User: The target is an AA1-like domain-containing protein from Penicillium, possibly just one domain of it: MKFSLPFCLALVTYITPALADGVAADVNIRYVDGEDEQISIFSDTGCYDTVNPTTSVRSIDVSQVDDRPKCIFYTDPGCKGDDWTIEVPKNSETGTKTQRFSRSFIVASLECFKAE

The starting binder is a nanobody: QVQLQESGGGLVQAGGSLRLSCAASGRTSSINSMGWFRQAPGKEREFVAAINWRGGDTKYVDSVKGRFTISRDNSKNTVYLEMNSLKPEDTAVYYCGAGLRWITSGRFDKLYDYWGQGTQVTVSS

A model of the two together, with the target as the first chain:
């Protein structure tokens, strides 16, 4: 009974989507004036400018969606200026890392990656 | 990465009702907001309504509050605008928008990263 292995190979060769589909991170930026900015970043989005680059940030949540994320936050647009990194730890029970700031901090842009 | 398709525009008499729909496709898992802008002839584009895609919170421009209702169907990646008690000043091209962000106050005009081609709504007196 010789049959259908080519058909099975065709099923195995069905291309999963060639495009990256993973969300690198969900980010919540909480400003001192009580405003929140919630952003979903894919790993291939690159640099993403915030809408509020002049109000100090009180805290930032970085949350895992697919892969464990590492996000870099910048004081200038275009991922330039001083920076700060927030990484969700490997043993996180919530998949969320919250960073609070005791001094004035401005975020004008960010980018996120898969953490190693 | 996100494509938007509006439908449901048309001609309606003052006091009437109309329902707009907007379906999103592509990389929809990244959407945090969807909603609507409008632009009347000779005027600046105006924010109309938005819905927080995760939490369902809504925002409206004051001139439509109580008359328009934004809603969503997550299973269809679709947002709706139910427009009631329509007035001639509601006449505009209505654009669907989608964005990677949500904010709790302020800058509603900056919510969206993507928008559609628009659908005409005309309200006759």
């Amino acid at each position: 009974m010789k049959f259908s292995l080519p058909f099975c190979l065709a099923l195995v060769t069905y291309i999963t989507p060639a495009l990256a589909d993973g969300v690198a991170a969900d980010v919540n930026i909480r400003y001192v004036d009580g405003e929140d900015e919630q952003i979903s970043i894919f790993s291939d989005t690159g640099c993403y400018d915030t809408v509020n680059p002049t109000t100090s940030v009180r805290s930032i949540d970085v949350s895992q969606v697919d892969d464990r994320p590492k996000c870099i936050f910048y004081t200038d647009p275009g991922c330039k200026g001083d920076d700060w990194t927030i990484e969700v730890p490997k043993n996180s029970e919530t998949g969320t890392k919250t960073q609070r700031f005791s001094r004035s901090f401005i975020v004008a842009s960010l980018e996120c990656f898969k953490a190693e | 990465q996100v494509q938007l398709q509006e439908s449901g525009g048309g001609l309606v008499q003052a006091g009437g009702s109309l329902r707009l729909s907007c379906a999103a496709s592509g990389r929809t898992s990244s959407i945090n907001s969807m909603g609507w802008f409008r632009q009347a002839p000779g005027k600046e584009r105006e924010f109309v309504a938005a819905i927080n895609w995760r939490g369902g919170d809504t925002k409206y421009v004051d001139s439509v509050k109580g008359r328009f209702t934004i809603s969503r169907d997550n299973s269809k990646n679709t947002v709706y605008l139910e427009m009631n008690s329509l007035k001639p000043e509601d006449t505009a091209v209505y654009y669907c928008g989608a964005g990677l962000r949500w904010i709790t106050s302020g800058r509603f005009d900056k919510l969206y990263d993507y928008w559609g081609q628009g659908t005409q709504v005309t309200v006759s007196s």

Where do they meet?

Model: The site centres on the target's acid-rich strand from G34 to I41, with D26, F42, D44, Y48 and V51 nearby. The binder's CDR3 pairs with that strand backbone to backbone, while CDR1 and CDR2 add side-chain contacts. Numbering is sequential along each chain, not by an antibody scheme. All structures and outcomes here are computed, not measured. Each design is built on and compared with the best so far, the incumbent.

User: What does N52→T + T104→I do to the binder?

Model: Binder N52, in CDR2, has no steady target contact; T104, in CDR3, hydrogen-bonds to the backbone of target D36. The pair is expected to reduce affinity. No reliable pose emerges, though isoleucine's lack of a polar group may matter on this acidic stretch.

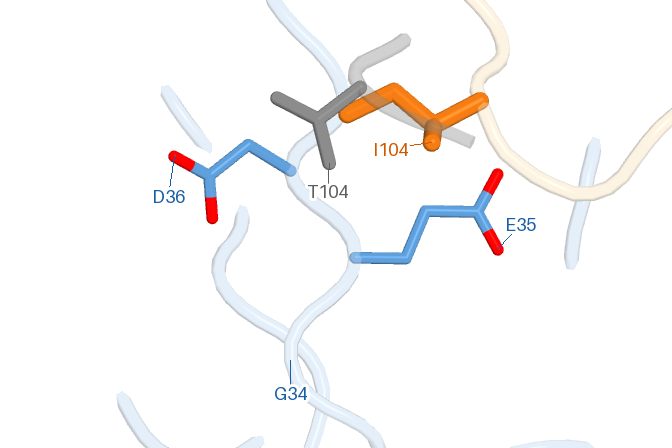
T104→I is overlaid on the incumbent's pose near target G34, E35 and D36, with the old side chain gray, the new orange and the target blue. These views use one predicted model apiece and draw its polar contacts as dashes; only those that persist from model to model count as bonds in the text.

User: And S30→L + W102→R?

Model: S30, in CDR1, rests against target F42, and W102, in CDR3, pairs with target Q38 through its backbone. Reduced affinity is expected. The binder's placement becomes uncertain, so neither substitution can be singled out.

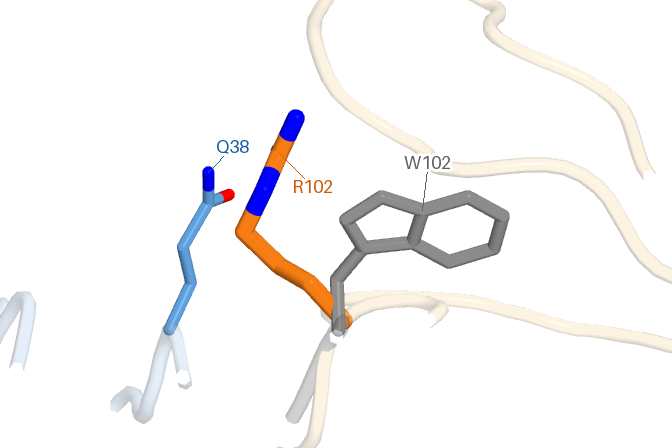
W102→R is overlaid on the incumbent's pose beside target Q38.

User: What about S105→Y + K110→S?

Model: These CDR3 residues only graze target E35 and V51, respectively. Changing them is expected to reduce affinity. There is no dependable pose, and such light starting contacts do not explain the loss.

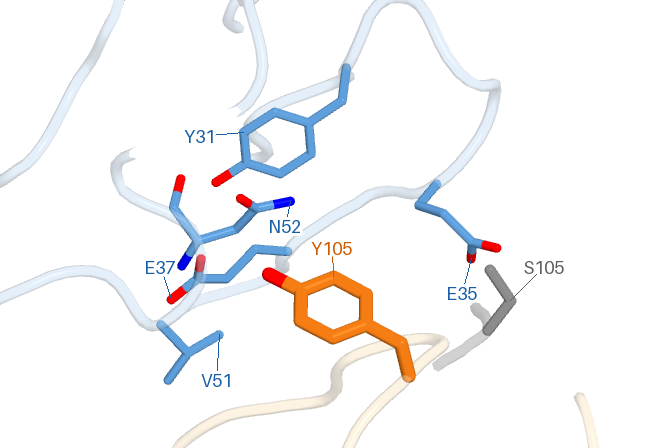
S105→Y is shown with target Y31, E35, E37, V51 and N52.

User: How does L100→Y fare?

Model: L100, in CDR3, pairs with the backbone of target S40 and leans on target Y48. Tyrosine is expected to reduce affinity. The pose is unresolved; perhaps the larger ring fits poorly beside the paired strands.

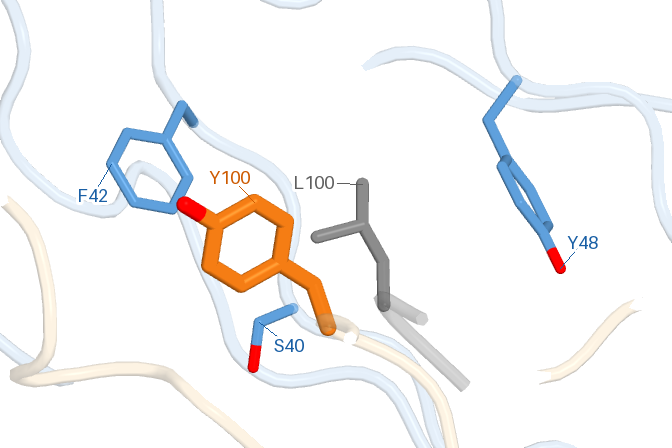
L100→Y is shown with target S40, F42 and Y48.

User: What comes of R101→L + R107→W?

Model: In CDR3, R101 forms a salt bridge with target E37, hydrogen-bonds to Y48 and the D49 backbone, and lies against Y48 and V51. R107 hydrogen-bonds to the target's V51 backbone. The expected result is reduced affinity, with no clear pose. Removing two positive charges plausibly suits an acidic surface badly.

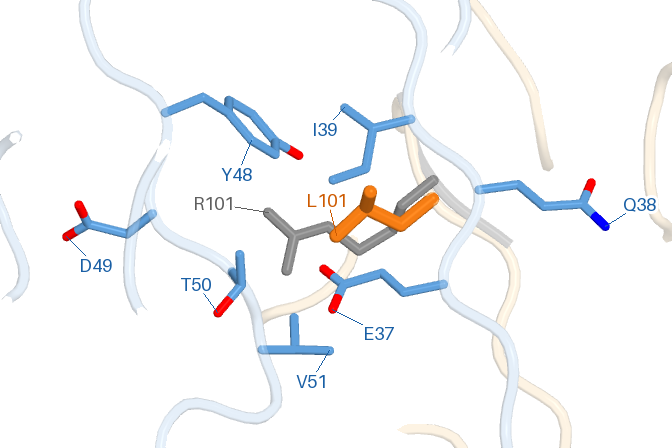
R101→L is overlaid on the incumbent's pose among target E37, Y48, D49 and V51.

User: And N32→L + T104→N?

Model: N32, in CDR1, hydrogen-bonds to target S40 and the Q38 backbone, while T104 holds the backbone of target D36. This design is expected to enhance affinity and becomes the incumbent. L32 lies across target Q38, I39 and S40. N104 keeps the D36 bonds and nestles against E35 and D36, while binder R107 gains a salt bridge with target E35. Closer packing may explain the gain, though the credit cannot be divided.

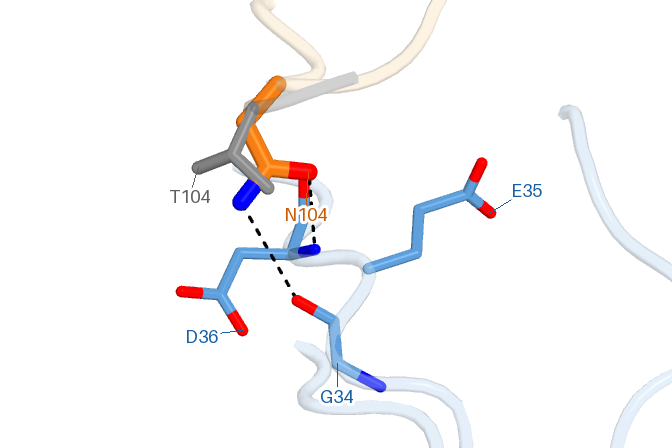
T104→N is shown with target G34, E35 and D36.

User: What does R101→K + S105→G do?

Model: R101 links target E37, Y48, D49 and V51, and S105 now hydrogen-bonds to target E35. Affinity is expected to drop sharply, and no trustworthy pose remains. Lysine keeps the charge but offers fewer hydrogen bonds than arginine, and glycine may loosen the loop; either could contribute.

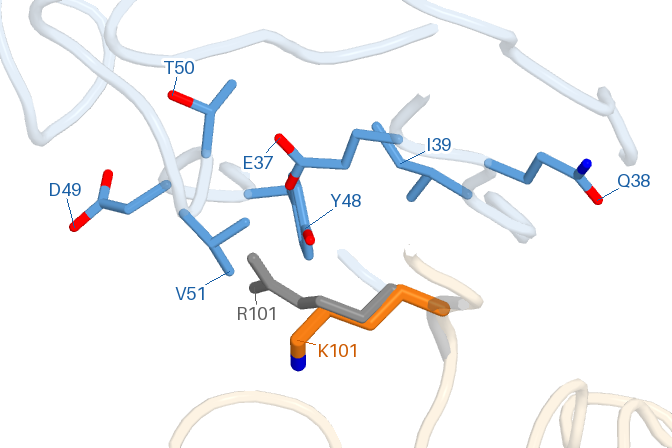
R101→K is shown with target E37, Y48, D49 and V51.

User: How about L100→Y + S105→H?

Model: L100 contacts target S40 and Y48, while S105 bonds to and rests on target E35. These substitutions are expected to reduce affinity. Y100 keeps the S40 pairing but packs against F42, and H105 bonds to E35 through its backbone. Binder R101 loses its links to target E37 and D49, which may contribute.

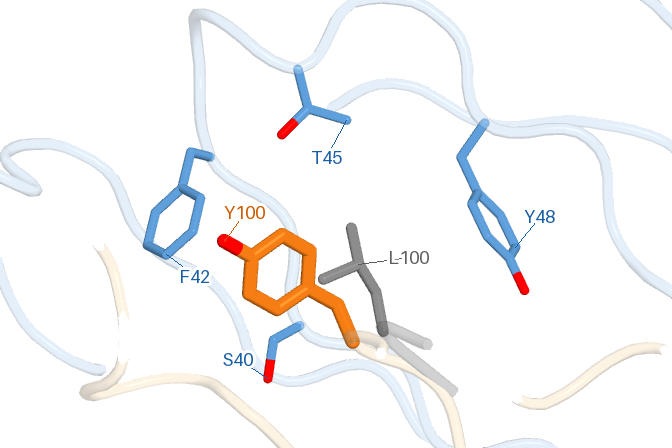
L100→Y is shown with target S40, F42, T45 and Y48.

User: And D113→A?

Model: D113, in CDR3, hydrogen-bonds to target Y48 and sits against it. A large reduction in affinity is expected. The pose is unsettled; alanine may leave this spot short of a polar group that supports the contact or the loop's shape.

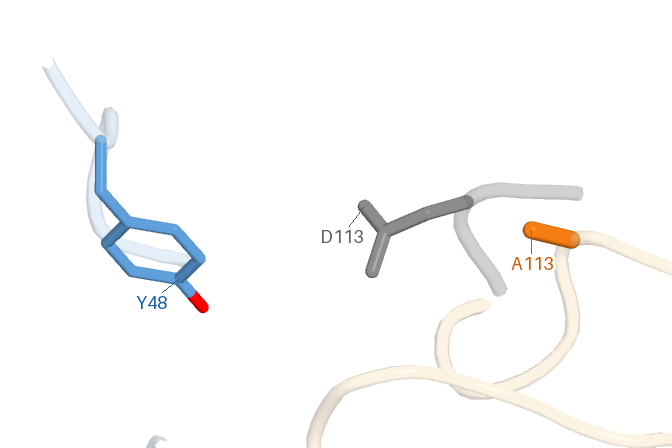
D113→A is shown beside target Y48.

User: What of S30→A + R54→D + L100→I?

Model: S30 touches target F42, R54 in CDR2 forms a salt bridge with target D26, and L100 contacts target S40 and Y48. Together the substitutions are expected to reduce affinity greatly, leaving no credible pose. An aspartate facing D26 suggests repulsion, but that change is not isolated.

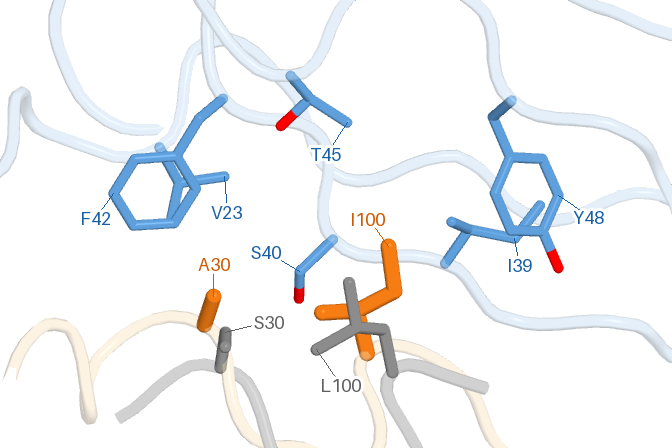
L100→I and S30→A are shown with target S40, F42 and Y48.

User: What happens with S30→R?

Model: Serine here only packs against target F42. Arginine is expected to enhance affinity greatly, giving a new incumbent. R30 forms a salt bridge with target D26, hydrogen-bonds to S40 and the A25 backbone, and packs against S40 and F42. Its length and charge apparently reach partners that serine cannot.

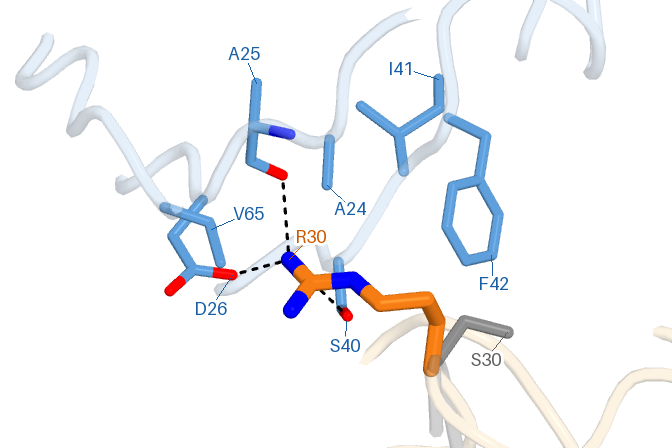
S30→R is shown with target A25, D26, S40 and F42.

User: And L100→H + S105→L + D113→N?

Model: L100 and D113 both touch target Y48, L100 also pairs with S40, and S105 bonds to target E35. Enhanced affinity is expected, and this design takes over as incumbent. H100 keeps the S40 pairing and meets F42, L105 covers G34 and E35, and N113 has no steady contact. Binder R30 adds contacts with target I41 and V65, while R101 loses its E37 salt bridge. The new packing may outweigh the losses, and neither that bridge nor the bond from binder position 113 appears essential.

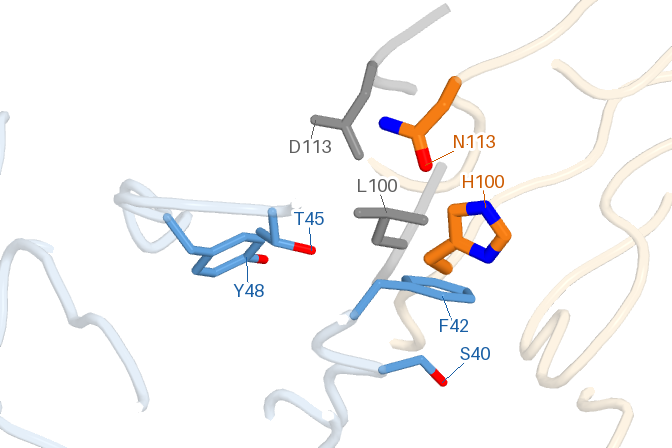
L100→H and D113→N are shown with target S40, F42, T45 and Y48.

User: How does R30→S + W102→T + N104→V fare?

Model: R30 engages target A25, D26, S40, I41 and V65. W102 pairs with and rests on target Q38, and N104 bonds to the target's G34 and D36 backbones. The combination is expected to reduce affinity severely, with no convincing pose. Undoing the favorable arginine probably contributes, but the other two may as well.

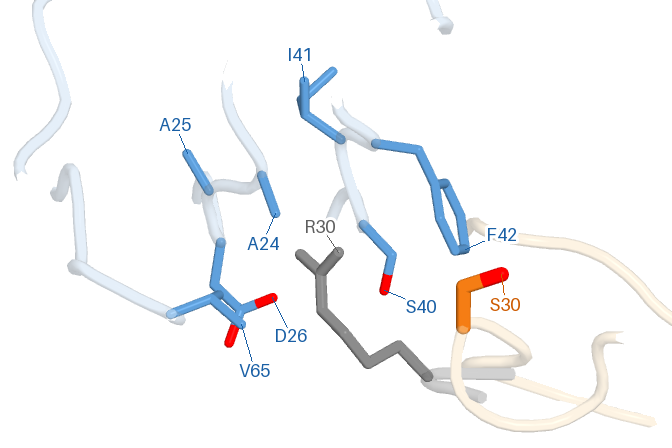
R30→S is overlaid on the incumbent's pose near target A25, D26, S40, I41 and V65.

User: What about W102→Y alone?

Model: W102 meets target Q38 with both backbone and side chain. Tyrosine is expected to reduce affinity steeply. No firm pose is found; tryptophan's broader ring may be needed to cover Q38 or brace CDR3.

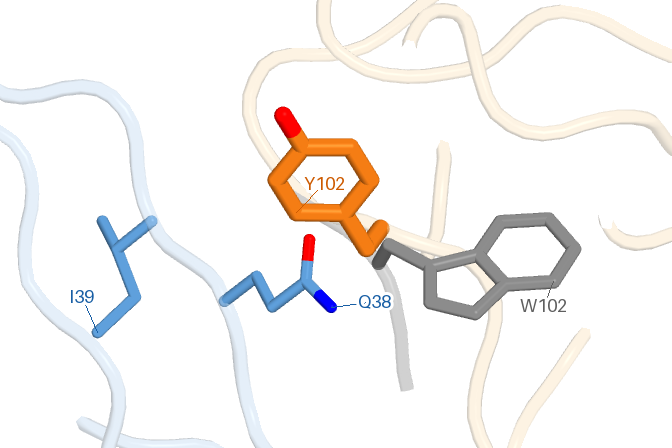
W102→Y is overlaid on the incumbent's pose beside target Q38 and I39.

User: And R30→F + I103→L + K110→L?

Model: R30 holds its network around target D26. In CDR3, I103 packs against target E35 and V51, and K110 brushes V51. A reduction in affinity is expected. L103 adds target E37 and L110 settles on V51, but F30 touches only F42, and binder R107 loses packing. Giving up R30's polar bonds is a likely cause.

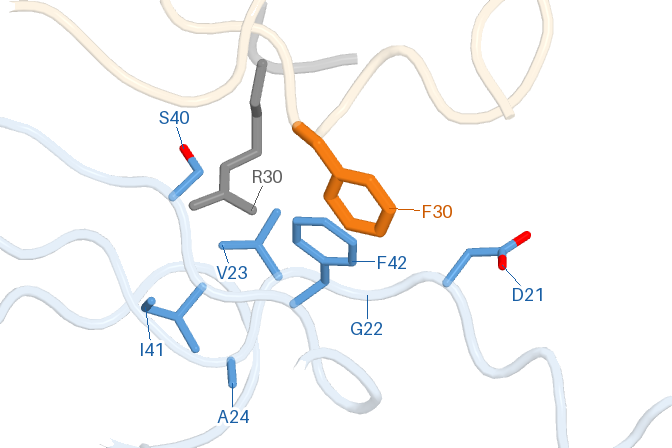
R30→F is shown with target A24, S40, I41 and F42.

User: What does L105→M do?

Model: L105 lies against target G34 and E35. Methionine is expected to reduce affinity. It touches the same residues, and small shifts elsewhere go both ways, so the contacts offer no clear reason.

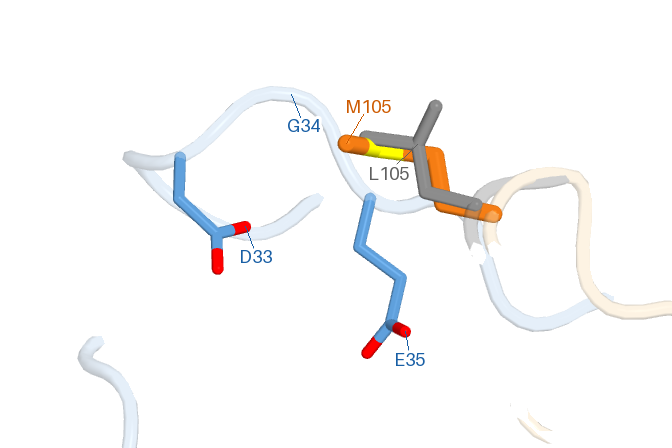
L105→M is shown with target D33, G34 and E35.

User: Which design is best overall?

Model: The incumbent, carrying S30→R + N32→L + L100→H + T104→N + S105→L + D113→N, has a confidently modelled interface and is expected to enhance affinity greatly over the start.

Its sequence is: QVQLQESGGGLVQAGGSLRLSCAASGRTSRILSMGWFRQAPGKEREFVAAINWRGGDTKYVDSVKGRFTISRDNSKNTVYLEMNSLKPEDTAVYYCGAGHRWINLGRFDKLYNYWGQGTQVTVSS

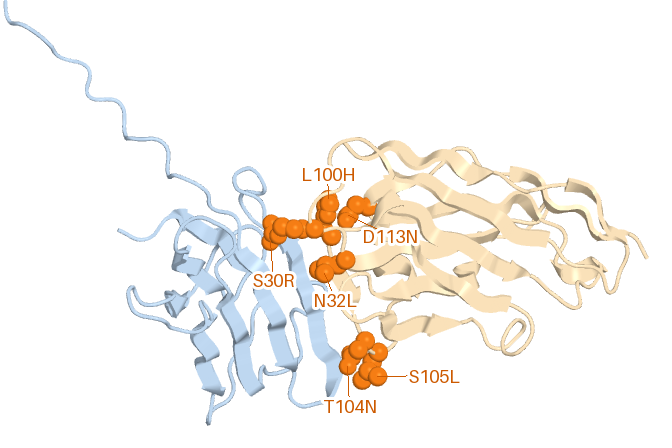
The final complex shows the target in pale blue, the binder in pale orange and the substituted side chains as orange spheres.

User: What does this target want from a binder?

Model: The predictions favor backbone pairing from binder positions 100, 102 and 104 to target S40, Q38 and D36, surrounded by arginines. Binder R30 and R54 meet target D26, R27 meets D44, R107 meets E35, and R101 bonds to Y48. The clearest single preferences are arginine at binder position 30, tryptophan at 102 and leucine over methionine at 105. Binder L32, H100, N104 and N113 are favored only as parts of combinations, and I103 supplies packing against target E35 and V51.

The predictions argue against tyrosine at binder positions 100 or 102 and alanine at 113. With less certainty, they also discourage replacing the interface arginines or setting an acid opposite target D26.